The target was an ArsR family transcriptional regulator from Campylobacter.

Target sequence: MEAILRAFLGKKYDIMKVLAENAGENGICLLTIAQVCELAKASKPTVIACFKELESKGVLKRLSNGCYEIVKYKS

Starting nanobody, numbered sequentially rather than by an antibody scheme: EVQLVESGGGLVQTGDSLRLSCAASGSTFSIFIMAWFRQAPGKQRELVARVIGDEPPYYADFAKVRFTISRDTAKQTVYLQMSSLRPEDTAVYYCAVGTPSGLYWGQGTQVTVSS

Folding the sequences together gives this model.
Amino acid sequence: MEAILRAFLGKKYDIMKVLAENAGENGICLLTIAQVCELAKASKPTVIACFKELESKGVLKRLSNGCYEIVKYKS
Amino acid sequence: EVQLVESGGGLVQTGDSLRLSCAASGSTFSIFIMAWFRQAPGKQRELVARVIGDEPPYYADFAKVRFTISRDTAKQTVYLQMSSLRPEDTAVYYCAVGTPSGLYWGQGTQVTVSS
């Protein structure tokens, strides 16, 4: 499955996977940018850019630093 | 692996204060974030306040004036001091922690504020 997604998305795939795997059933994630960097093996600028893109698309909502909600991911 | 126990909820009157506690236990060698959420009937769970390390606490707008989050790192316990309670604060209050192994929730403690 995910070989095509990884080829297309690159590091964004790893970052989104970390968010999805650490989200509860209500979509809440309690992760800092630093922890996402560590878990996804991605640089801080890459993680920040990915988060900004997801927020601009309405998929991710930032509740505060370290607290995020995946919106529409679980419908 | 991580267990969270909330306490301190109850039935109170408008204007009263309550202090909620959440003690973390189990394999808790690394806790990134400790937070309080609340969920009123028919509503989505919403962030009340959270702490990250030594950073200043964050509060939702409705909580900024009336609620105070604090932490006792020696006991791995987080508190929520709620003052000037109003009926709209009626909800189940949940403790949550973010760890390397994921997100953990407590069972919740009911807070009911009567008029």

All structures and binding changes described here were predicted by computer, and none was measured in the lab.

The first variant carried P100T in the binder's CDR3, where Pro100 had no steady contact with the target. It was predicted to bind about as well as the parent, meaning the best design so far, here the starting nanobody. Thr100 found no steady partner either, which probably explained the indifference, and the edit was not kept.

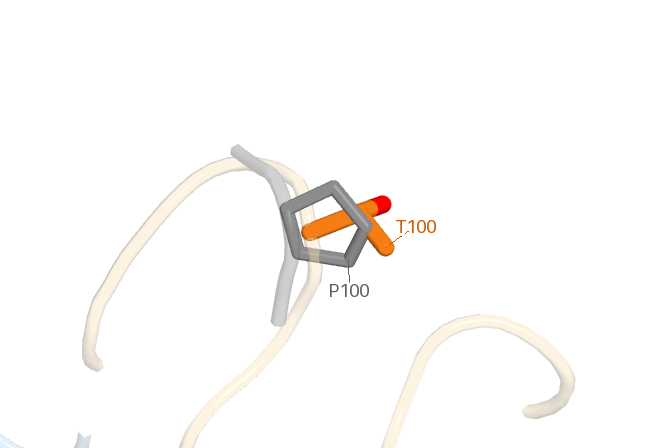
P100T, with the old side chain in gray and the new one in orange; target residues, blue in close-ups, are too distant to be drawn here. The close-ups each come from a single predicted structure, whose polar contacts are dashed; some don't hold up in repeat predictions, and the text doesn't count them.

G98S added a small side chain in CDR3, where Gly98 only grazed the target's Leu30. Relative to the parent, the edit was predicted to be detrimental to binding, and it was dropped. The variant could not be placed reliably on the target. Serine may have crowded Leu30 or disturbed a loop shape that needed glycine's flexibility.

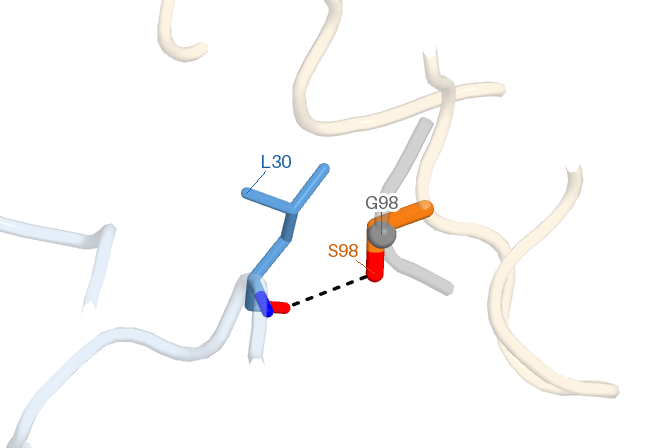
G98S beside the target's Leu30.

R50Y replaced a CDR2 arginine that hydrogen-bonded to the target's Ser64 and the backbone of Asn65 while resting against Cys67. The computed outcome was a large loss, so Arg50 stayed. No dependable binding pose emerged. Arginine offers several hydrogen-bond donors at the end of a flexible chain, an arrangement that a rigid tyrosine probably could not reproduce.

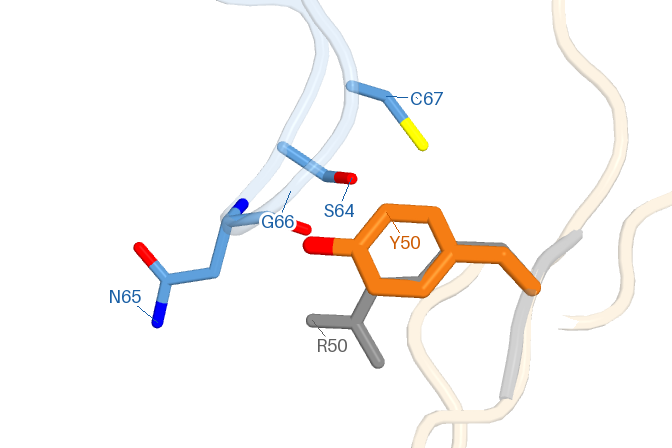
R50Y laid onto the parent's pose, with the target's Ser64, Asn65, Gly66 and Cys67.

F32I and Y58M came together. Phe32 in CDR1 lay against the target's Gln35, while Tyr58 in CDR2 hydrogen-bonded to the backbone of the target's Leu63 and leaned on Ser64. In the prediction, the pair made the nanobody bind far worse, and it was discarded. The pose was uncertain and neither edit was isolated, although methionine lacks the hydroxyl that tyrosine can offer a backbone.

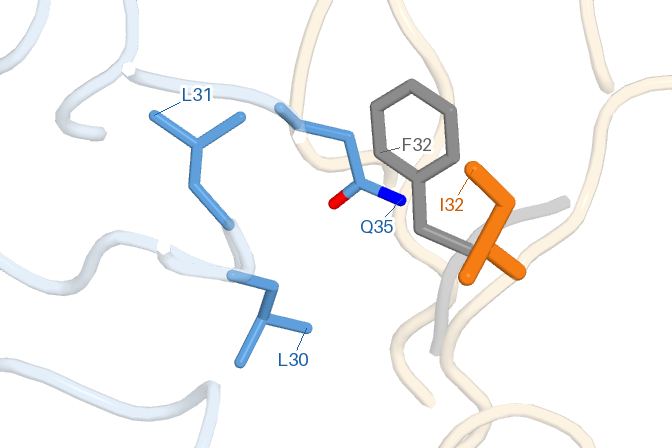
F32I laid onto the parent's pose, with the target's Leu30, Leu31 and Gln35.

I52Y and Y58Q both altered CDR2, where Ile52 touched the target's Thr32 and Asn65, and Tyr58 met its Leu63 and Ser64. This variant was modelled as binding much less strongly than the parent, which was retained. Its contacts could not be assigned with confidence. A bulky ring at position 52, a missing ring at position 58, or both could have spoiled the fit.

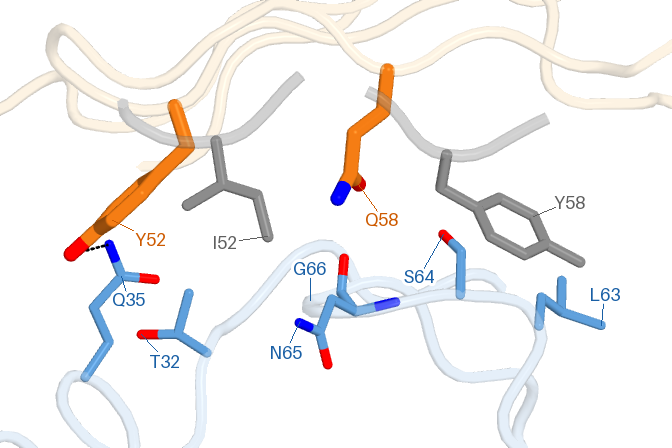
I52Y and Y58Q, with the target's Thr32, Gln35 and Leu63 through Gly66.

Y58R changed only the binder's tyrosine that engaged the target's Leu63 backbone and Ser64. The variant was expected to bind far less avidly than the parent and was set aside. It had no reliable pose. Since methionine and glutamine had also appeared here in failing variants, the site seemed to need tyrosine's flat ring and precisely held hydroxyl, beyond mere length or polarity.

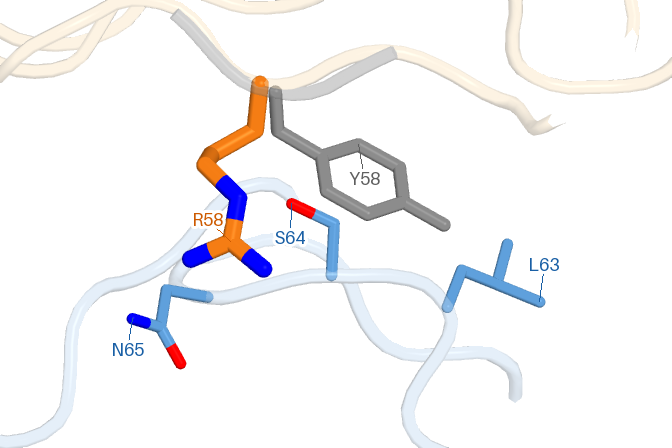
Y58R with the target's Leu63, Ser64 and Asn65.

L103Q put a polar side chain in CDR3, where Leu103 lay against the target's strand residues Ile28 and Leu30. The edit was predicted to be beneficial for binding, and this variant became the parent. Gln103 hydrogen-bonded to the backbone of the target's Asn22 and Ile28. Its amide apparently satisfied backbone groups at the edge of the hydrophobic patch, something leucine's side chain could not do.

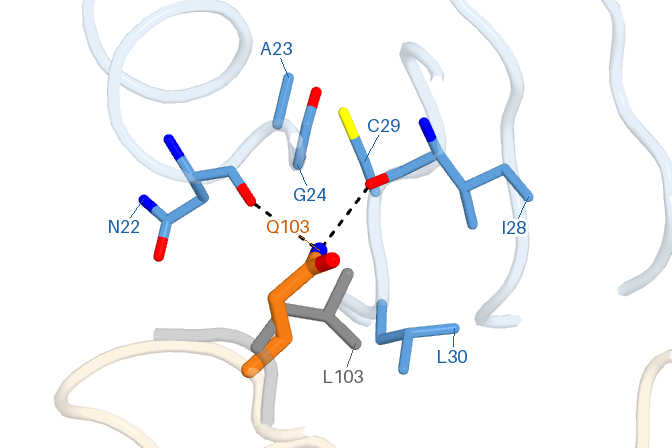
L103Q with the target's Asn22 through Gly24 and Ile28 through Leu30.

Q103F exchanged that glutamine, bonded to the target's Asn22 and Ile28, for an aromatic residue. Against the new parent, the predicted result was a large loss, so Gln103 remained. The nanobody could no longer be positioned with confidence. Phenylalanine could form neither side-chain hydrogen bond, and its ring may have been too broad for a space that had accepted leucine.

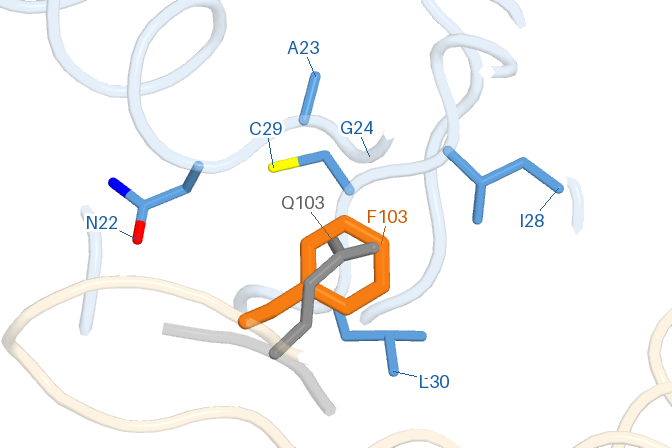
Q103F with the target's Asn22 through Gly24 and Ile28 through Leu30.

P100F enlarged the binder's Pro100, which in this parent brushed the target's Gln35 and Leu39. The edit made essentially no difference to computed binding and was not carried forward. Phe100 did reach the target's Glu38, but a nonpolar ring against a charged side chain probably offered little.

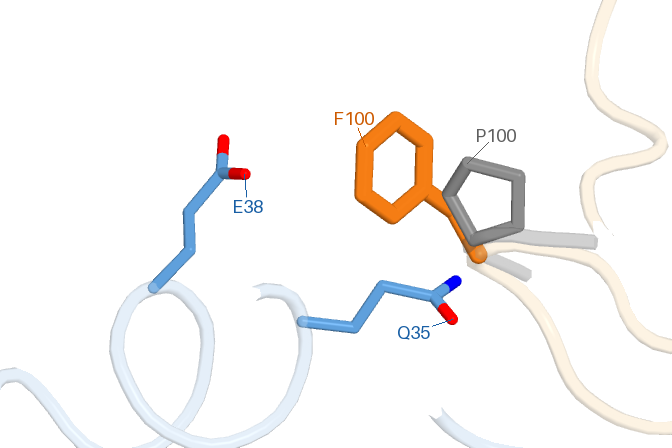
P100F with the target's Gln35 and Glu38.

A96F introduced a ring at the base of CDR3, where Ala96 made slight contact with the target's Leu30. The variant seemed, in the prediction, to bind much less strongly than the parent, and Ala96 was kept. No trustworthy pose was found. Taken with G98S, the result suggested that there was little spare room around the target's Leu30.

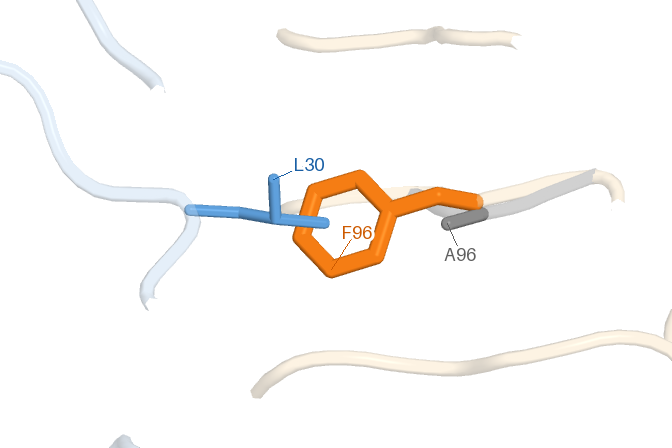
A96F laid onto the parent's pose, beside the target's Leu30.

I52S shortened the CDR2 isoleucine that sat against the target's Thr32 and Asn65. This variant was predicted to bind far less avidly than the parent and was dropped. Ser52 only skimmed Thr32 and no longer met Asn65, while the binder's Tyr58 gained packing against the target's Leu63. Isoleucine's branched hydrocarbon probably filled a space between the target's loops that serine left open.

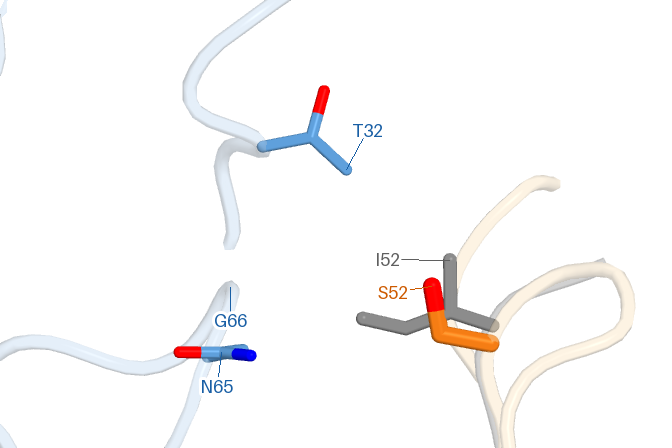
I52S with the target's Thr32, Asn65 and Gly66.

F32Y and Q103L were applied together. The binder's Phe32 now touched the target's Thr32 and Gln35, and Gln103 held the backbone of the target's Asn22 and Ile28. The combination was computed to be detrimental, leaving the parent in place. Tyr32 touched only Gln35, Leu103 returned to packing against Ile28 and Leu30, and the binder's Tyr58 lost its hydrogen bond to the target's Leu63. Undoing L103Q could have explained the decline, so the tyrosine's share remained unclear.

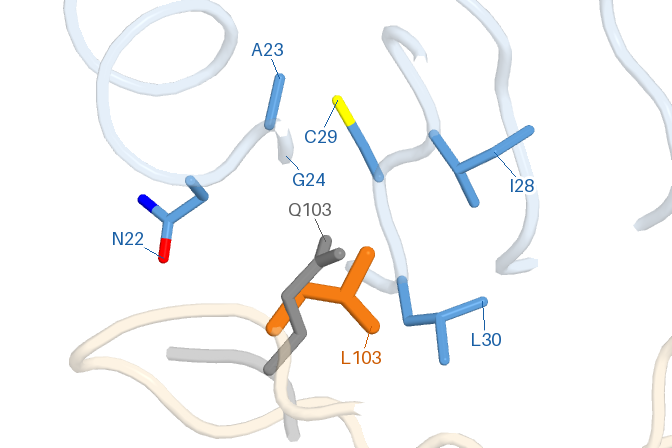
Q103L with the target's Asn22 through Gly24 and Ile28 through Leu30.

F32S and P100T placed small hydroxyl-bearing residues in CDR1 and CDR3. Phe32 had rested on the target's Thr32 and Gln35, and Pro100 had grazed its Gln35 and Leu39. The predicted outcome was a gain, and both edits entered the parent. Ser32 hydrogen-bonded to Gln35, a helix residue that Thr100 only brushed. The earlier neutrality of P100T pointed toward F32S, perhaps through relief of crowding or the new bond, but F32S was not tested alone.

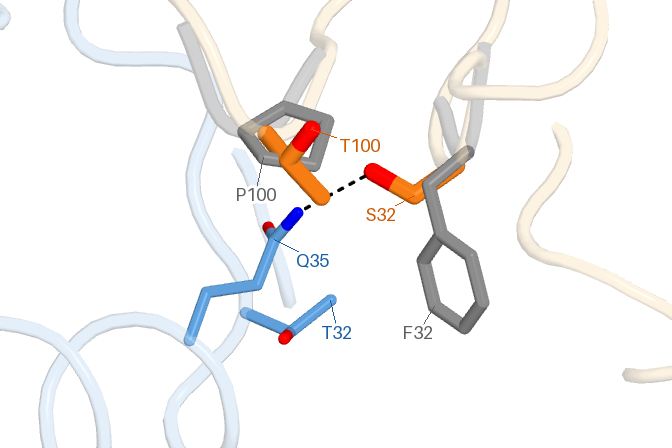
F32S and P100T with the target's Thr32 and Gln35.

S101Y enlarged a CDR3 serine that had no consistent contact with the target. As modelled, the nanobody bound about the same, and Ser101 was retained. Tyr101 also lacked a steady partner, suggesting that this position lay outside the interface.

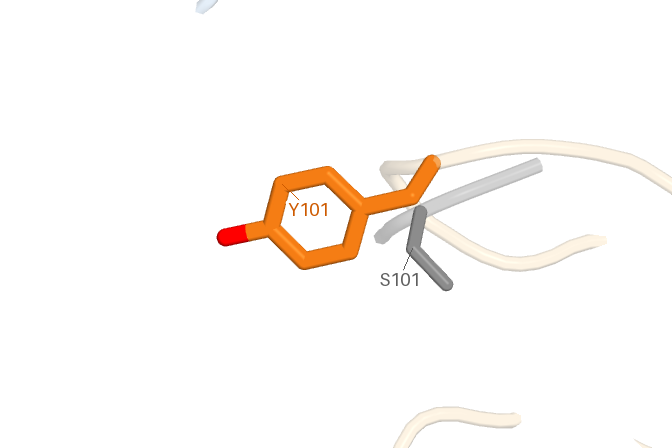
S101Y, with no target residue near enough to be drawn.

I33R brought a charge into CDR1, where Ile33 nestled among the target's Leu30, Leu31, Thr32 and Gly66. The variant was predicted to bind much less strongly than the parent and was rejected. Its placement was unreliable. A long, charged side chain probably fitted poorly in this largely nonpolar site, where burying a charge would be costly.

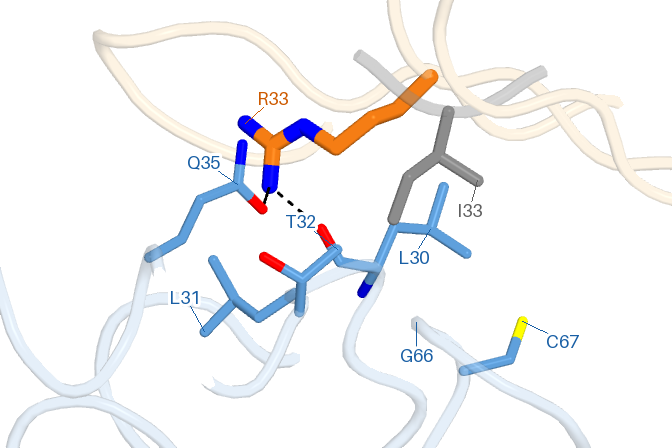
I33R with the target's Leu30, Leu31, Thr32, Gln35, Gly66 and Cys67.

S32I replaced the CDR1 serine that hydrogen-bonded to the target's Gln35. This variant was expected to bind more avidly than the parent, and it took the parent's place. Ile32 packed against Gln35, which now formed a hydrogen bond with the backbone of the binder's Thr99. A medium-sized aliphatic side chain may have supported Gln35 while leaving its amide available to CDR3. The result also cast suspicion on Y58M in the earlier pairing with F32I, although the surrounding sequence had since changed.

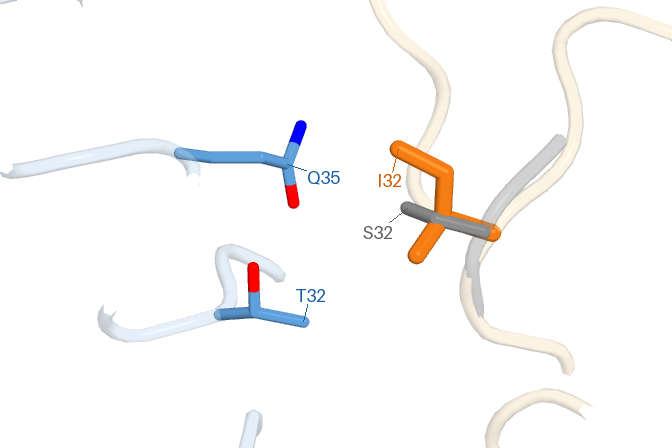
S32I with the target's Thr32 and Gln35.

T99D put an acid in CDR3, at the threonine whose backbone bonded to the target's Gln35. The edit was predicted to be detrimental relative to the parent and was not kept. Asp99 lost the bond and made only glancing contact with Gln35, though the binder's Ile52 regained contact with the target's Thr32. Because the bond came from the backbone, aspartate probably acted indirectly by shifting the loop.

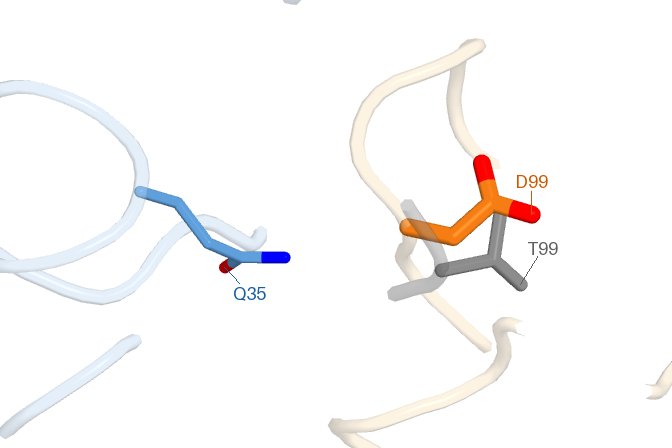
T99D beside the target's Gln35.

I33H and T99Y were combined. The binder's Ile33 lay against the target's Leu30, Leu31, Thr32 and Gly66, and its Thr99 supplied the backbone bond to the target's Gln35. The computed outcome was a large loss, and the parent stood. His33 lost Thr32 but kept the other contacts and hydrogen-bonded to Gln35, while Tyr99 preserved the backbone bond. Elsewhere on the binder, Gln103 traded its bond to the target's Asn22 for a backbone bond and packing at Leu30, and Ile52 picked up the target's Thr32. The binder's Leu47 left the target's Cys67, and Tyr58 lost its bond to the target's Leu63. These scattered changes suggested that the whole nanobody had shifted, though neither edit could be blamed alone.

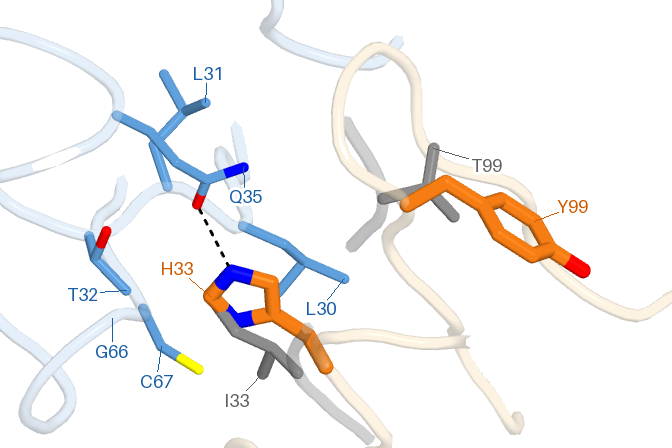
I33H and T99Y with the target's Leu30, Leu31, Thr32, Gln35, Gly66 and Cys67.

The best design overall was the S32I variant, which differed from the start by F32I, P100T and L103Q. It was predicted to bind far better than the starting nanobody, with moderate confidence in the modelled interface.

Final sequence: EVQLVESGGGLVQTGDSLRLSCAASGSTFSIIIMAWFRQAPGKQRELVARVIGDEPPYYADFAKVRFTISRDTAKQTVYLQMSSLRPEDTAVYYCAVGTTSGQYWGQGTQVTVSS

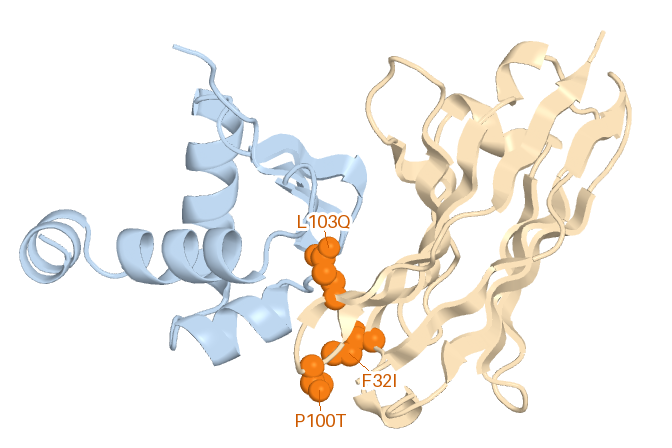
The final complex, with the target in pale blue, the binder in pale orange and the side chains that differ from the start as orange spheres.

The predictions favored a binder that covered the target's Ile28, Leu30 and Leu31 with nonpolar side chains, supplied by Ile33 and the unedited framework residues Phe37 and Trp105. Nearby, they favored small residues at binder positions 96 and 98, and a glutamine at 103 to reach the target's backbone. Along the target's Leu63 to Cys67 stretch, the preferred partners were Arg50 and Tyr58 for hydrogen bonding and Ile52 for packing, with the unedited Leu47 alongside. The target's Gln35 was best served by an aliphatic Ile32 together with the backbone of Thr99, while binder positions 100 and 101 tolerated the single edits tried without benefiting from them.

The predictions argued against added bulk beside the target's Leu30, and against arginine at binder position 33, serine at 52, aspartate at 99 or phenylalanine at 103. Every variant that replaced the binder's Ile33, Arg50, Ile52 or Tyr58 was predicted to bind far worse, which made those the first residues to preserve.